A methionine with an arginine beside it marks the site addressed here, on a helix of Gametocyte-specific factor 1 from Drosophilinae. The binder is an 81-residue helical minibinder. Every structure and binding effect described below is inferred by computation, and none has been observed experimentally.

Target sequence: MADLPYGICPYDKNHRVLLMRMPGHIVKCSKNYCGPPLAICKYNATHRVLPEEMDNHLETCADQIKFNSYKISESAKNFRKEPPSCLAKDNEPVKEH

Starting binder: SALWVTMNVLSVLYELAPDVDEKLLDQLADAGEENMGKSIKELKDALEPIVDKIVEKHPDNERVKGAKRFFDVMFNPMMNQ

In silico complex, binder last:
């Protein structure tokens, strides 16, 4: 029984990382990533998937269920999406600017 | 649970606020791990001082202010249950 959950880094499947440490790990790992750009899940920023897979991901995302159970989704969505220039530049435009 | 609240704050700050000292973010992650499974009040009491210290050091950083706002918004309804 694991009290500290692990996740697999979306940028390198060999990296098993404690979920609380995943945010810092992803920043370093994403800088070396050479594959197709990944989209960021709006319910958990450590969930990075191919854009065409996002709809399937969202259907089963456990954090979407938790997020909606608190009934505060609009403020949380605005926090993540509100600075689109900063967020888009750091997350999406890394390859082509 | 409040775990993913903390993960999202950390994700925004690690990636989008590079001016924040990584050691402070590591302290926030440590507090989240140490208080996993505790009450919402206990977790907030452990995390809030670290978040507030980050805000104090970066009062004009929009990402830090946004992270504090998100933290407060998510914990207030949980505390009022």
């Amino acid at each position: 029984m694991a009290d500290l959950p692990y996740g697999i880094c979306p940028y390198d499947k060999n990296h098993r990382v404690l979920l609380m440490r995943m945010p810092g790990h992803i920043v370093k790992c994403s800088k070396n990533y050479c594959g197709p750009p990944l989209a960021i899940c709006k319910y958990n920023a450590t969930h990075r998937v191919l854009p065409e897979e996002m709809d399937n991901h969202l259907e089963t995302c456990a954090d979407q269920i938790k997020f909606n159970s608190y009934k505060i989704s609009e403020s949380a969505k605005n926090f993540r999406k509100e600075p689109p220039s900063c967020l888009a530049k750091d997350n999406e435009p890394v390859k082509e600017h | 649970s409040a775990l993913w609240v903390t993960m999202n704050v950390l994700s925004v700050l690690y990636e989008l606020a590079p001016d924040v000292d990584e050691k402070l973010l590591d302290q926030l992650a440590d507090a989240g791990e140490e208080n996993m499974g505790k009450s919402i009040k206990e977790l907030k009491d452990a995390l809030e001082p670290i978040v507030d210290k980050i805000v104090e050091k970066h009062p004009d950083n929009e990402r830090v202010k946004g992270a504090k706002r998100f933290f407060d918004v998510m914990f207030n309804p949980m505390m009022n249950q």

That methionine is the target's Met20, and the binder initially surrounds it with Leu3, Thr6 and Leu10 from helix 1 and Glu33 from helix 2. Acidic binder residues pair with the target's Arg21, Lys28 and Arg48, while helix 4 lies along the target from Tyr70 onward. Each variant is built on the incumbent, the best design so far, and compared with it.

D26G, in binder helix 2, is predicted to impair binding. Asp26 only grazes the target's Arg21, and the glycine variant cannot be placed reliably on the target. Losing a negative charge near that arginine may matter, and glycine may also loosen the helix. Asp26 stays.

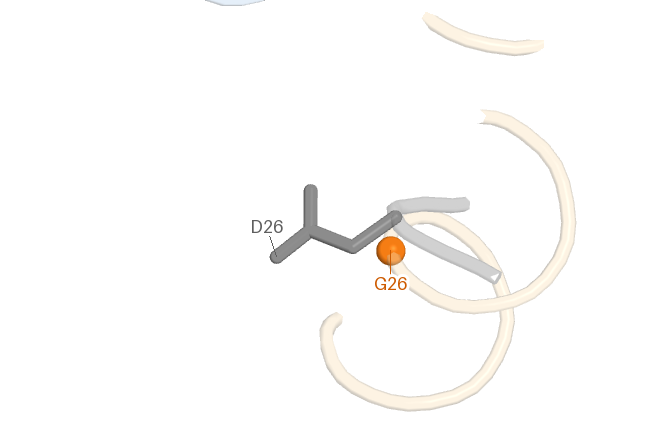
Close-up of D26G, with the old side chain gray and the new one orange; target residues, blue elsewhere, are too distant to be drawn. In every panel, a dashed line is a polar contact in that particular model; the description keeps to bonds found in a majority of the models.

L10P, in helix 1, gives a predicted loss and is discarded. Leu10 rests against the target's Met20 and Pro23, whereas the proline variant has no dependable docked position. Proline lacks the amide hydrogen a helix needs, so it probably distorts this central part of the interface.

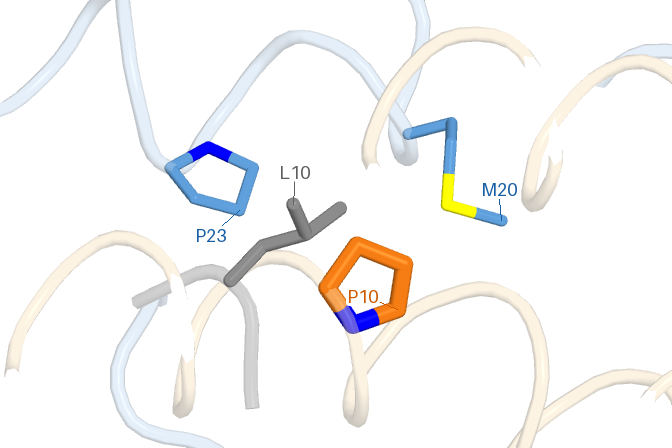
L10P beside the target's Met20 and Pro23.

L3I leaves predicted binding about the same. Either side chain covers the target's Met20 from the start of helix 1, and an added contact between binder Ser11 and target Ala45 makes no evident difference. The site seems indifferent to the branching, and the incumbent keeps leucine.

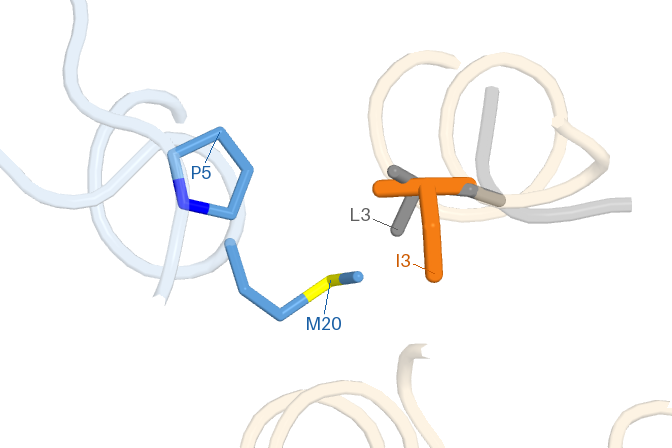
L3I with Pro5 and Met20 of the target.

V73T/P77Q, both in helix 4, is predicted to improve binding and becomes the incumbent. Val73 brushes the target's Ile72, and Thr73 is just as loosely engaged with Ser73 and Ser75. Pro77 has no consistent partner, but Gln77 lies against the target's Tyr70 and Lys71 and hydrogen-bonds to the Lys71 backbone. Removing a proline may also regularize the helix, though this pair alone cannot apportion the credit.

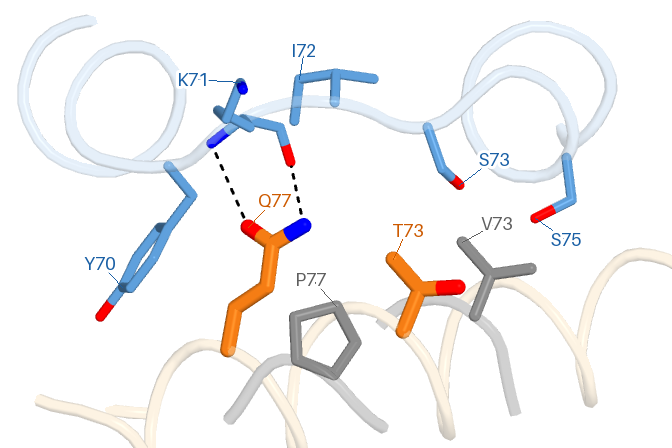
V73T/P77Q along the target's Tyr70, Lys71, Ile72, Ser73 and Ser75.

Reverting one of those mutations, T73V, is neutral by the model, so Thr73 remains. The valine merely skims the target's Ala76 in place of the two serines. Since the advantage survives without threonine, the preceding predicted gain appears to come from P77Q.

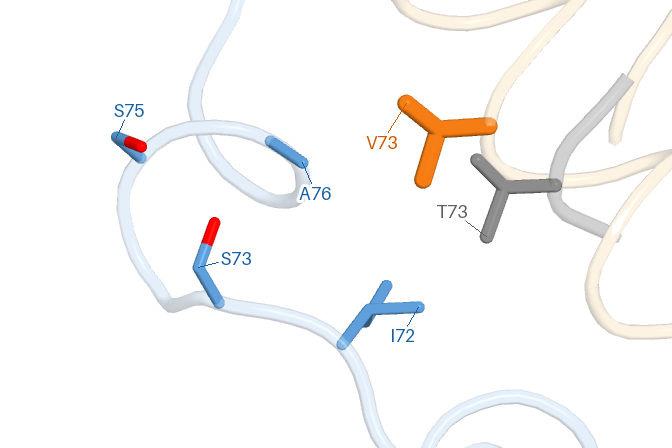
T73V near Ile72, Ser73, Ser75 and Ala76 of the target.

With D26L the design is less likely to bind, by the model, and the incumbent stands. Leucine stays as marginal to the target's Arg21 as aspartate, while binder Glu15 slips off target Val27. Leucine suits a helix yet fails as glycine does, which suggests that the charge of Asp26 is useful even without a salt bridge.

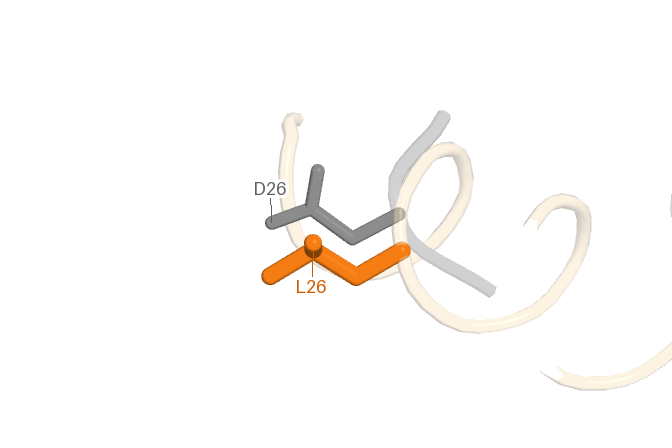
D26L, with no target residue near enough to be drawn.

R63L, in helix 4, brings a predicted loss and is dropped. In the incumbent, Arg63 leans on the target's Lys81, while leucine scarcely reaches Phe79. A long, polar side chain may fit this edge of the interface better than a shorter hydrophobic one.

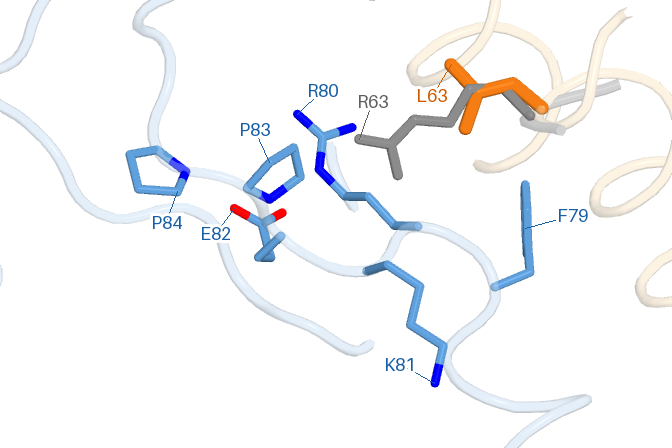
R63L and the target segment from Phe79 to Pro84.

Y14F, in helix 1, is predicted to impair binding, so tyrosine stays. Both rings sit on the target's Pro23 and Gly24, but contacts shift along the helix: binder Trp4 gains a hydrogen bond to the target's Tyr43 backbone as Asn8 loses one, and binder Val12 and Glu15 lose packing. The hydroxyl seems to matter, although no direct contact explains why.

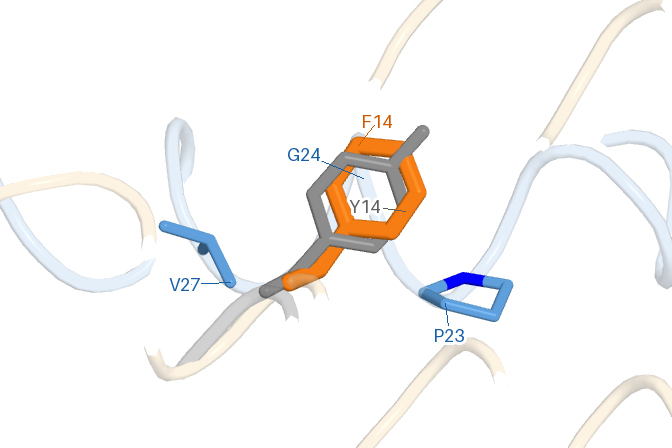
Y14F over the target's Pro23, Gly24 and Val27.

M7I makes no appreciable difference to predicted binding and is not retained. From helix 1, Met7 reaches the target's Leu19, Met20 and Thr46, while isoleucine keeps only Leu19. Either the extra packing is worth little, or new contacts from binder Leu16 and Arg63 to target Arg80 compensate.

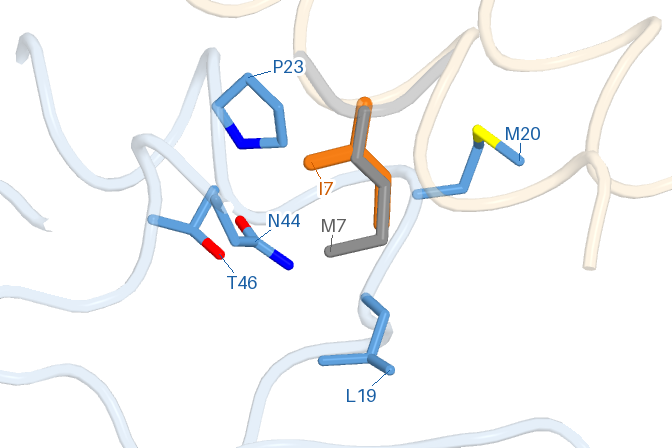
M7I among Leu19, Met20, Pro23, Asn44 and Thr46 of the target.

At the binder's C-terminus, Q81R leaves the prediction level, and Gln81 stays. Glutamine touches the target's Tyr70; arginine keeps that contact and adds packing and a backbone hydrogen bond at Ser69. A bond made by a presumably mobile chain end may be worth little.

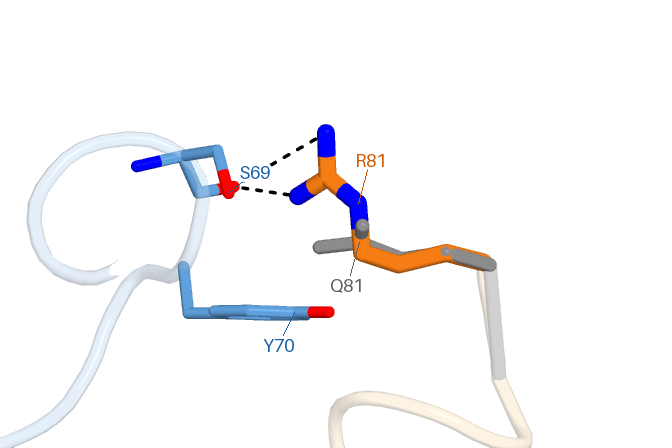
Q81R next to the target's Ser69 and Tyr70.

N8Q, in helix 1, yields a predicted gain and is carried forward. Asn8 hydrogen-bonds to the target backbone at Tyr43 and Ala45 and rests on Asn44. Gln8 gives up the Tyr43 bond but keeps the rest and forms a hydrogen bond with Asn44 itself. The extra methylene plausibly lets the helix settle better, and binder Leu10 regains a contact with target Met20.

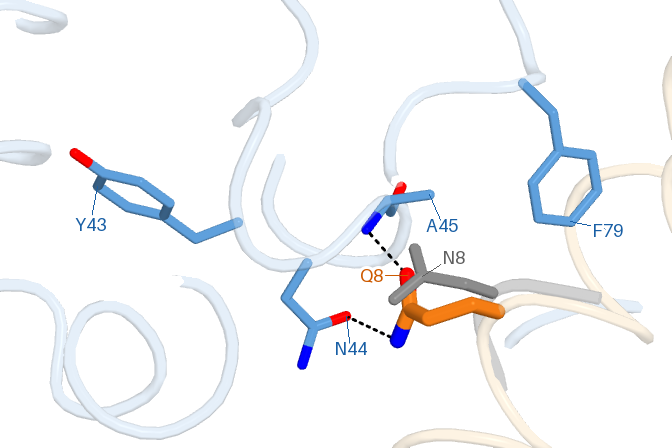
N8Q with the target's Tyr43, Asn44, Ala45 and Phe79.

Y14E is about as likely to bind as the incumbent, by the model, and is not adopted. Glutamate covers the target's Pro23 and Gly24 as tyrosine does, although binder Glu22 loses its salt bridge to target Lys28. Set beside the phenylalanine result, this suggests that an oxygen-bearing tip matters more here than an aromatic ring.

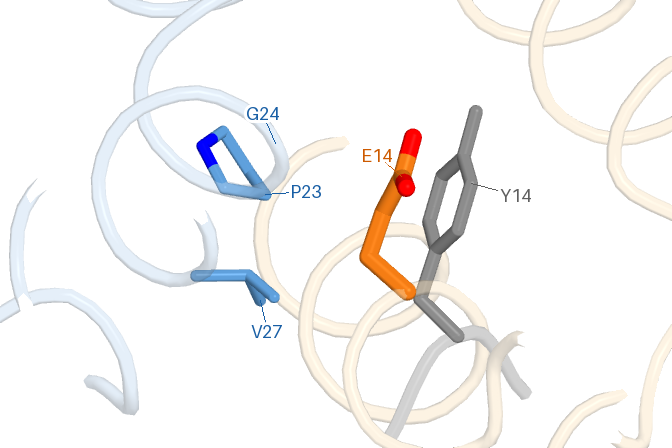
Y14E against Pro23, Gly24 and Val27 of the target.

Y14R, at the same position, is a predicted loss, leaving Tyr14 in place. Arginine still lies over the target's Pro23 and Gly24, but it brings a positive charge close to Arg21, and binder Leu10 comes away from target Met20. Repulsion is the likely cause, so polarity alone does not seem sufficient.

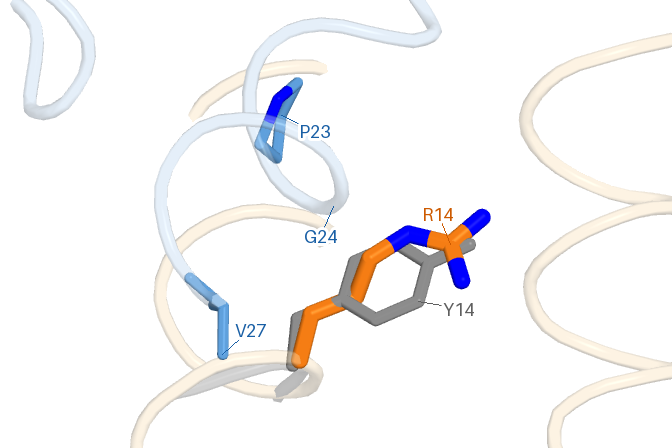
Y14R facing the target's Pro23, Gly24 and Val27.

Q77D has little effect on predicted binding, and glutamine is kept. Gln77 contacts the target's Lys71 and bonds to its backbone, whereas aspartate hardly meets Tyr70 or Lys71. That bond looks dispensable, so P77Q may have helped mainly by taking proline out of helix 4.

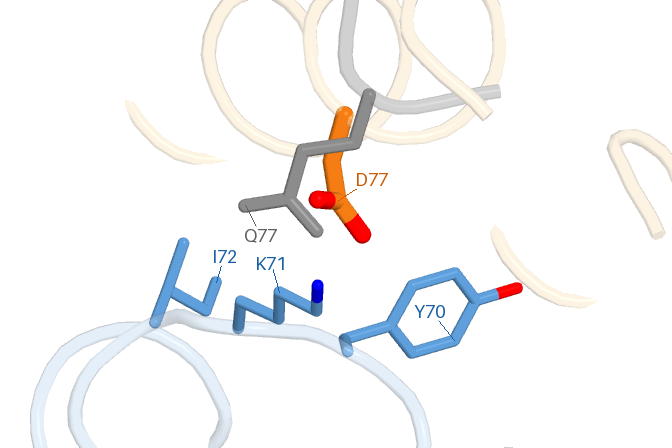
Q77D alongside Tyr70, Lys71 and Ile72 of the target.

E33I, in helix 2, makes the design more likely to bind, by the model, and joins the incumbent. Glu33 touches the target's Met20 and forms a salt bridge with Arg21; isoleucine packs against both. Nonpolar cover for these long side chains is apparently worth more than the ion pair, perhaps because binder Asp30 already offers Arg21 a countercharge.

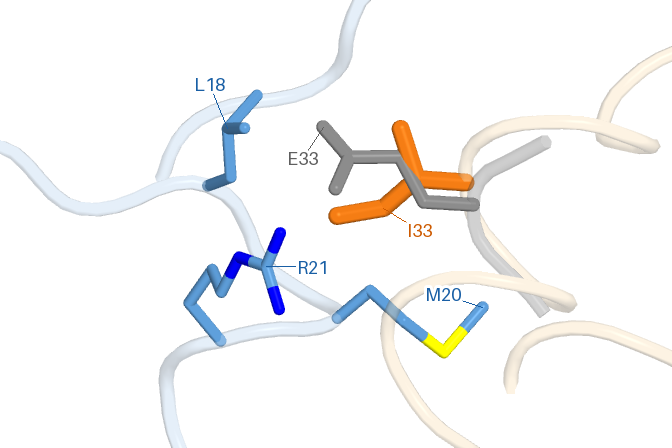
E33I with the target's Leu18, Met20 and Arg21.

D30K/I33E produces a large predicted loss and is rejected. Glu33 recovers its salt bridge to the target's Arg21, but the bridge from Asp30 disappears, and Lys30 makes only glancing contact with that arginine. Undoing E33I presumably accounts for part of the damage and the charge reversal for more, though D30K is not tested alone.

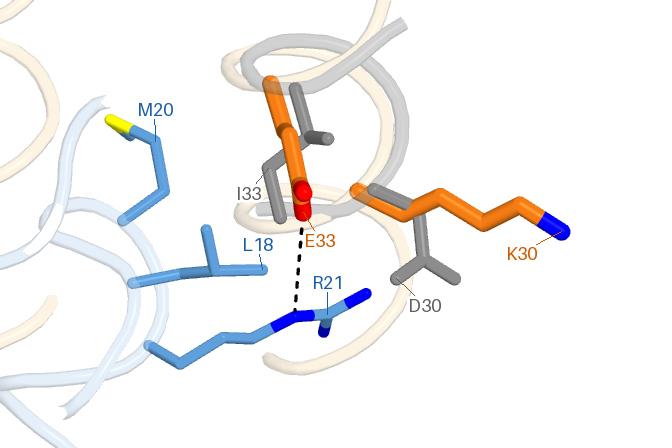
D30K/I33E around Leu18, Met20 and Arg21 of the target.

E15W, in helix 1, is predicted to impair binding severely, and Glu15 stays. The glutamate lies on the target's Val27 and pairs with Arg48. Tryptophan does neither, settling against Ile40 and Ala45, while binder Trp4 loses its hydrogen bond to the target's Tyr43 backbone. The new hydrophobic contact seems a poor exchange for the salt bridge, and the bulk may displace the helix.

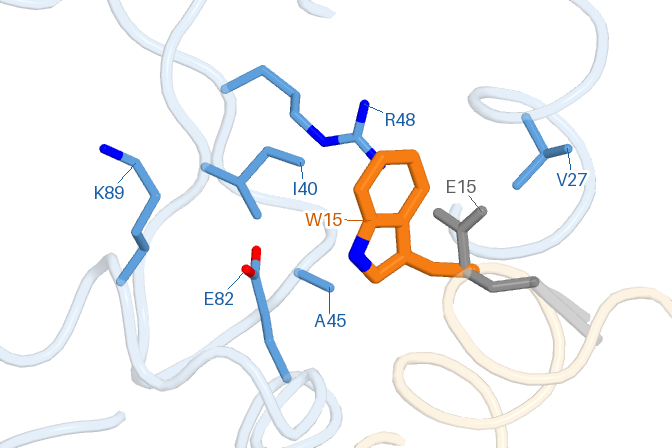
E15W amid the target's Val27, Ile40, Ala45, Arg48, Glu82 and Lys89.

M7Q is predicted to improve binding and enters the incumbent. Met7 at this stage touches the target's Leu19 and Thr46. Glutamine, similar in length, keeps the Leu19 contact and hydrogen-bonds to its backbone, which neither methionine nor isoleucine can do with its side chain. That bond is the likeliest explanation, though binder Val12 and Phe70 also pick up target Leu87.

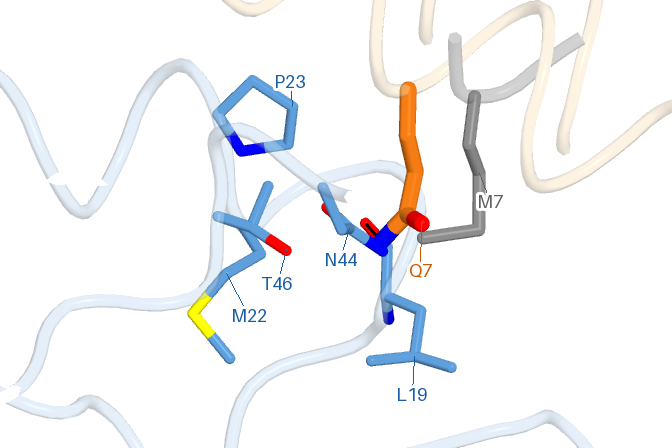
M7Q with Leu19, Met22, Pro23, Asn44 and Thr46 of the target.

L3I/L10Q leaves predicted binding essentially unchanged, and neither mutation is kept. Ile3 holds the target's Leu19 and Met20 but lacks leucine's contact with Pro5. Gln10 stays on the target's Pro23 and trades packing on Met20 for a hydrogen bond to its backbone. This tolerance supports the idea that proline at position 10 fails by disturbing the helix.

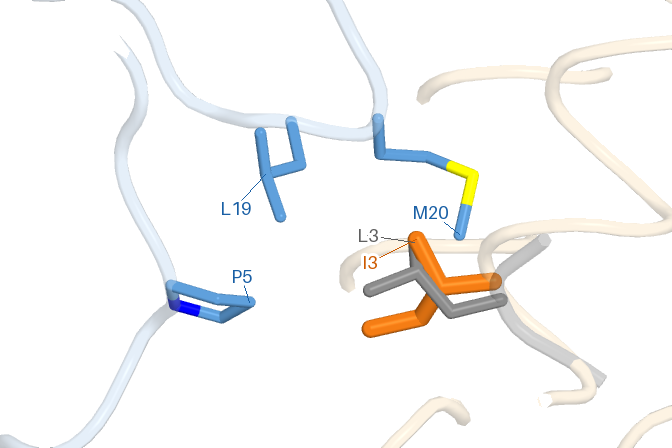
L3I beside the target's Pro5, Leu19 and Met20.

The best design overall carries M7Q/N8Q/E33I/V73T/P77Q. It shows a large predicted gain over the start, and its interface is modelled with confidence.

Final binder: SALWVTQQVLSVLYELAPDVDEKLLDQLADAGIENMGKSIKELKDALEPIVDKIVEKHPDNERVKGAKRFFDTMFNQMMNQ

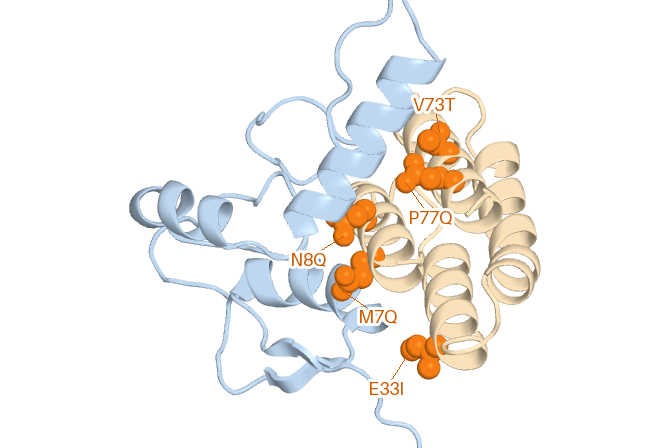
The whole final complex, with the target pale blue, the binder pale orange and the side chains that differ from the start as orange spheres.

The predictions favor a binder whose helix 1 combines packing with well-placed hydrogen bonds. Trp4 lies against the target's Asn44, Asp63, Lys66 and Phe67, and glutamines at binder positions 7 and 8 reach the target's Leu19 backbone, Asn44 and the Ala45 backbone. Around the target's Met20 they favor largely nonpolar cover, supplied by binder Leu3, Thr6, Leu10 and Ile33, with some latitude at positions 3 and 10. Helix 4 adds packing on the target's Tyr70 through Phe70, Thr73 and Met74, while hydrogen bonds from binder positions 77 and 81 seem to count for little.

The target's basic residues are best met by acids: binder Glu15 for Arg48, and binder Asp30, with Asp26 nearby, for Arg21. Binder position 14 does best with tyrosine or glutamate, and position 63 prefers arginine to leucine. The model disfavors positive charge near the target's Arg21, proline within the contacting helices, and hydrophobic replacements at binder positions 14, 15 and 26.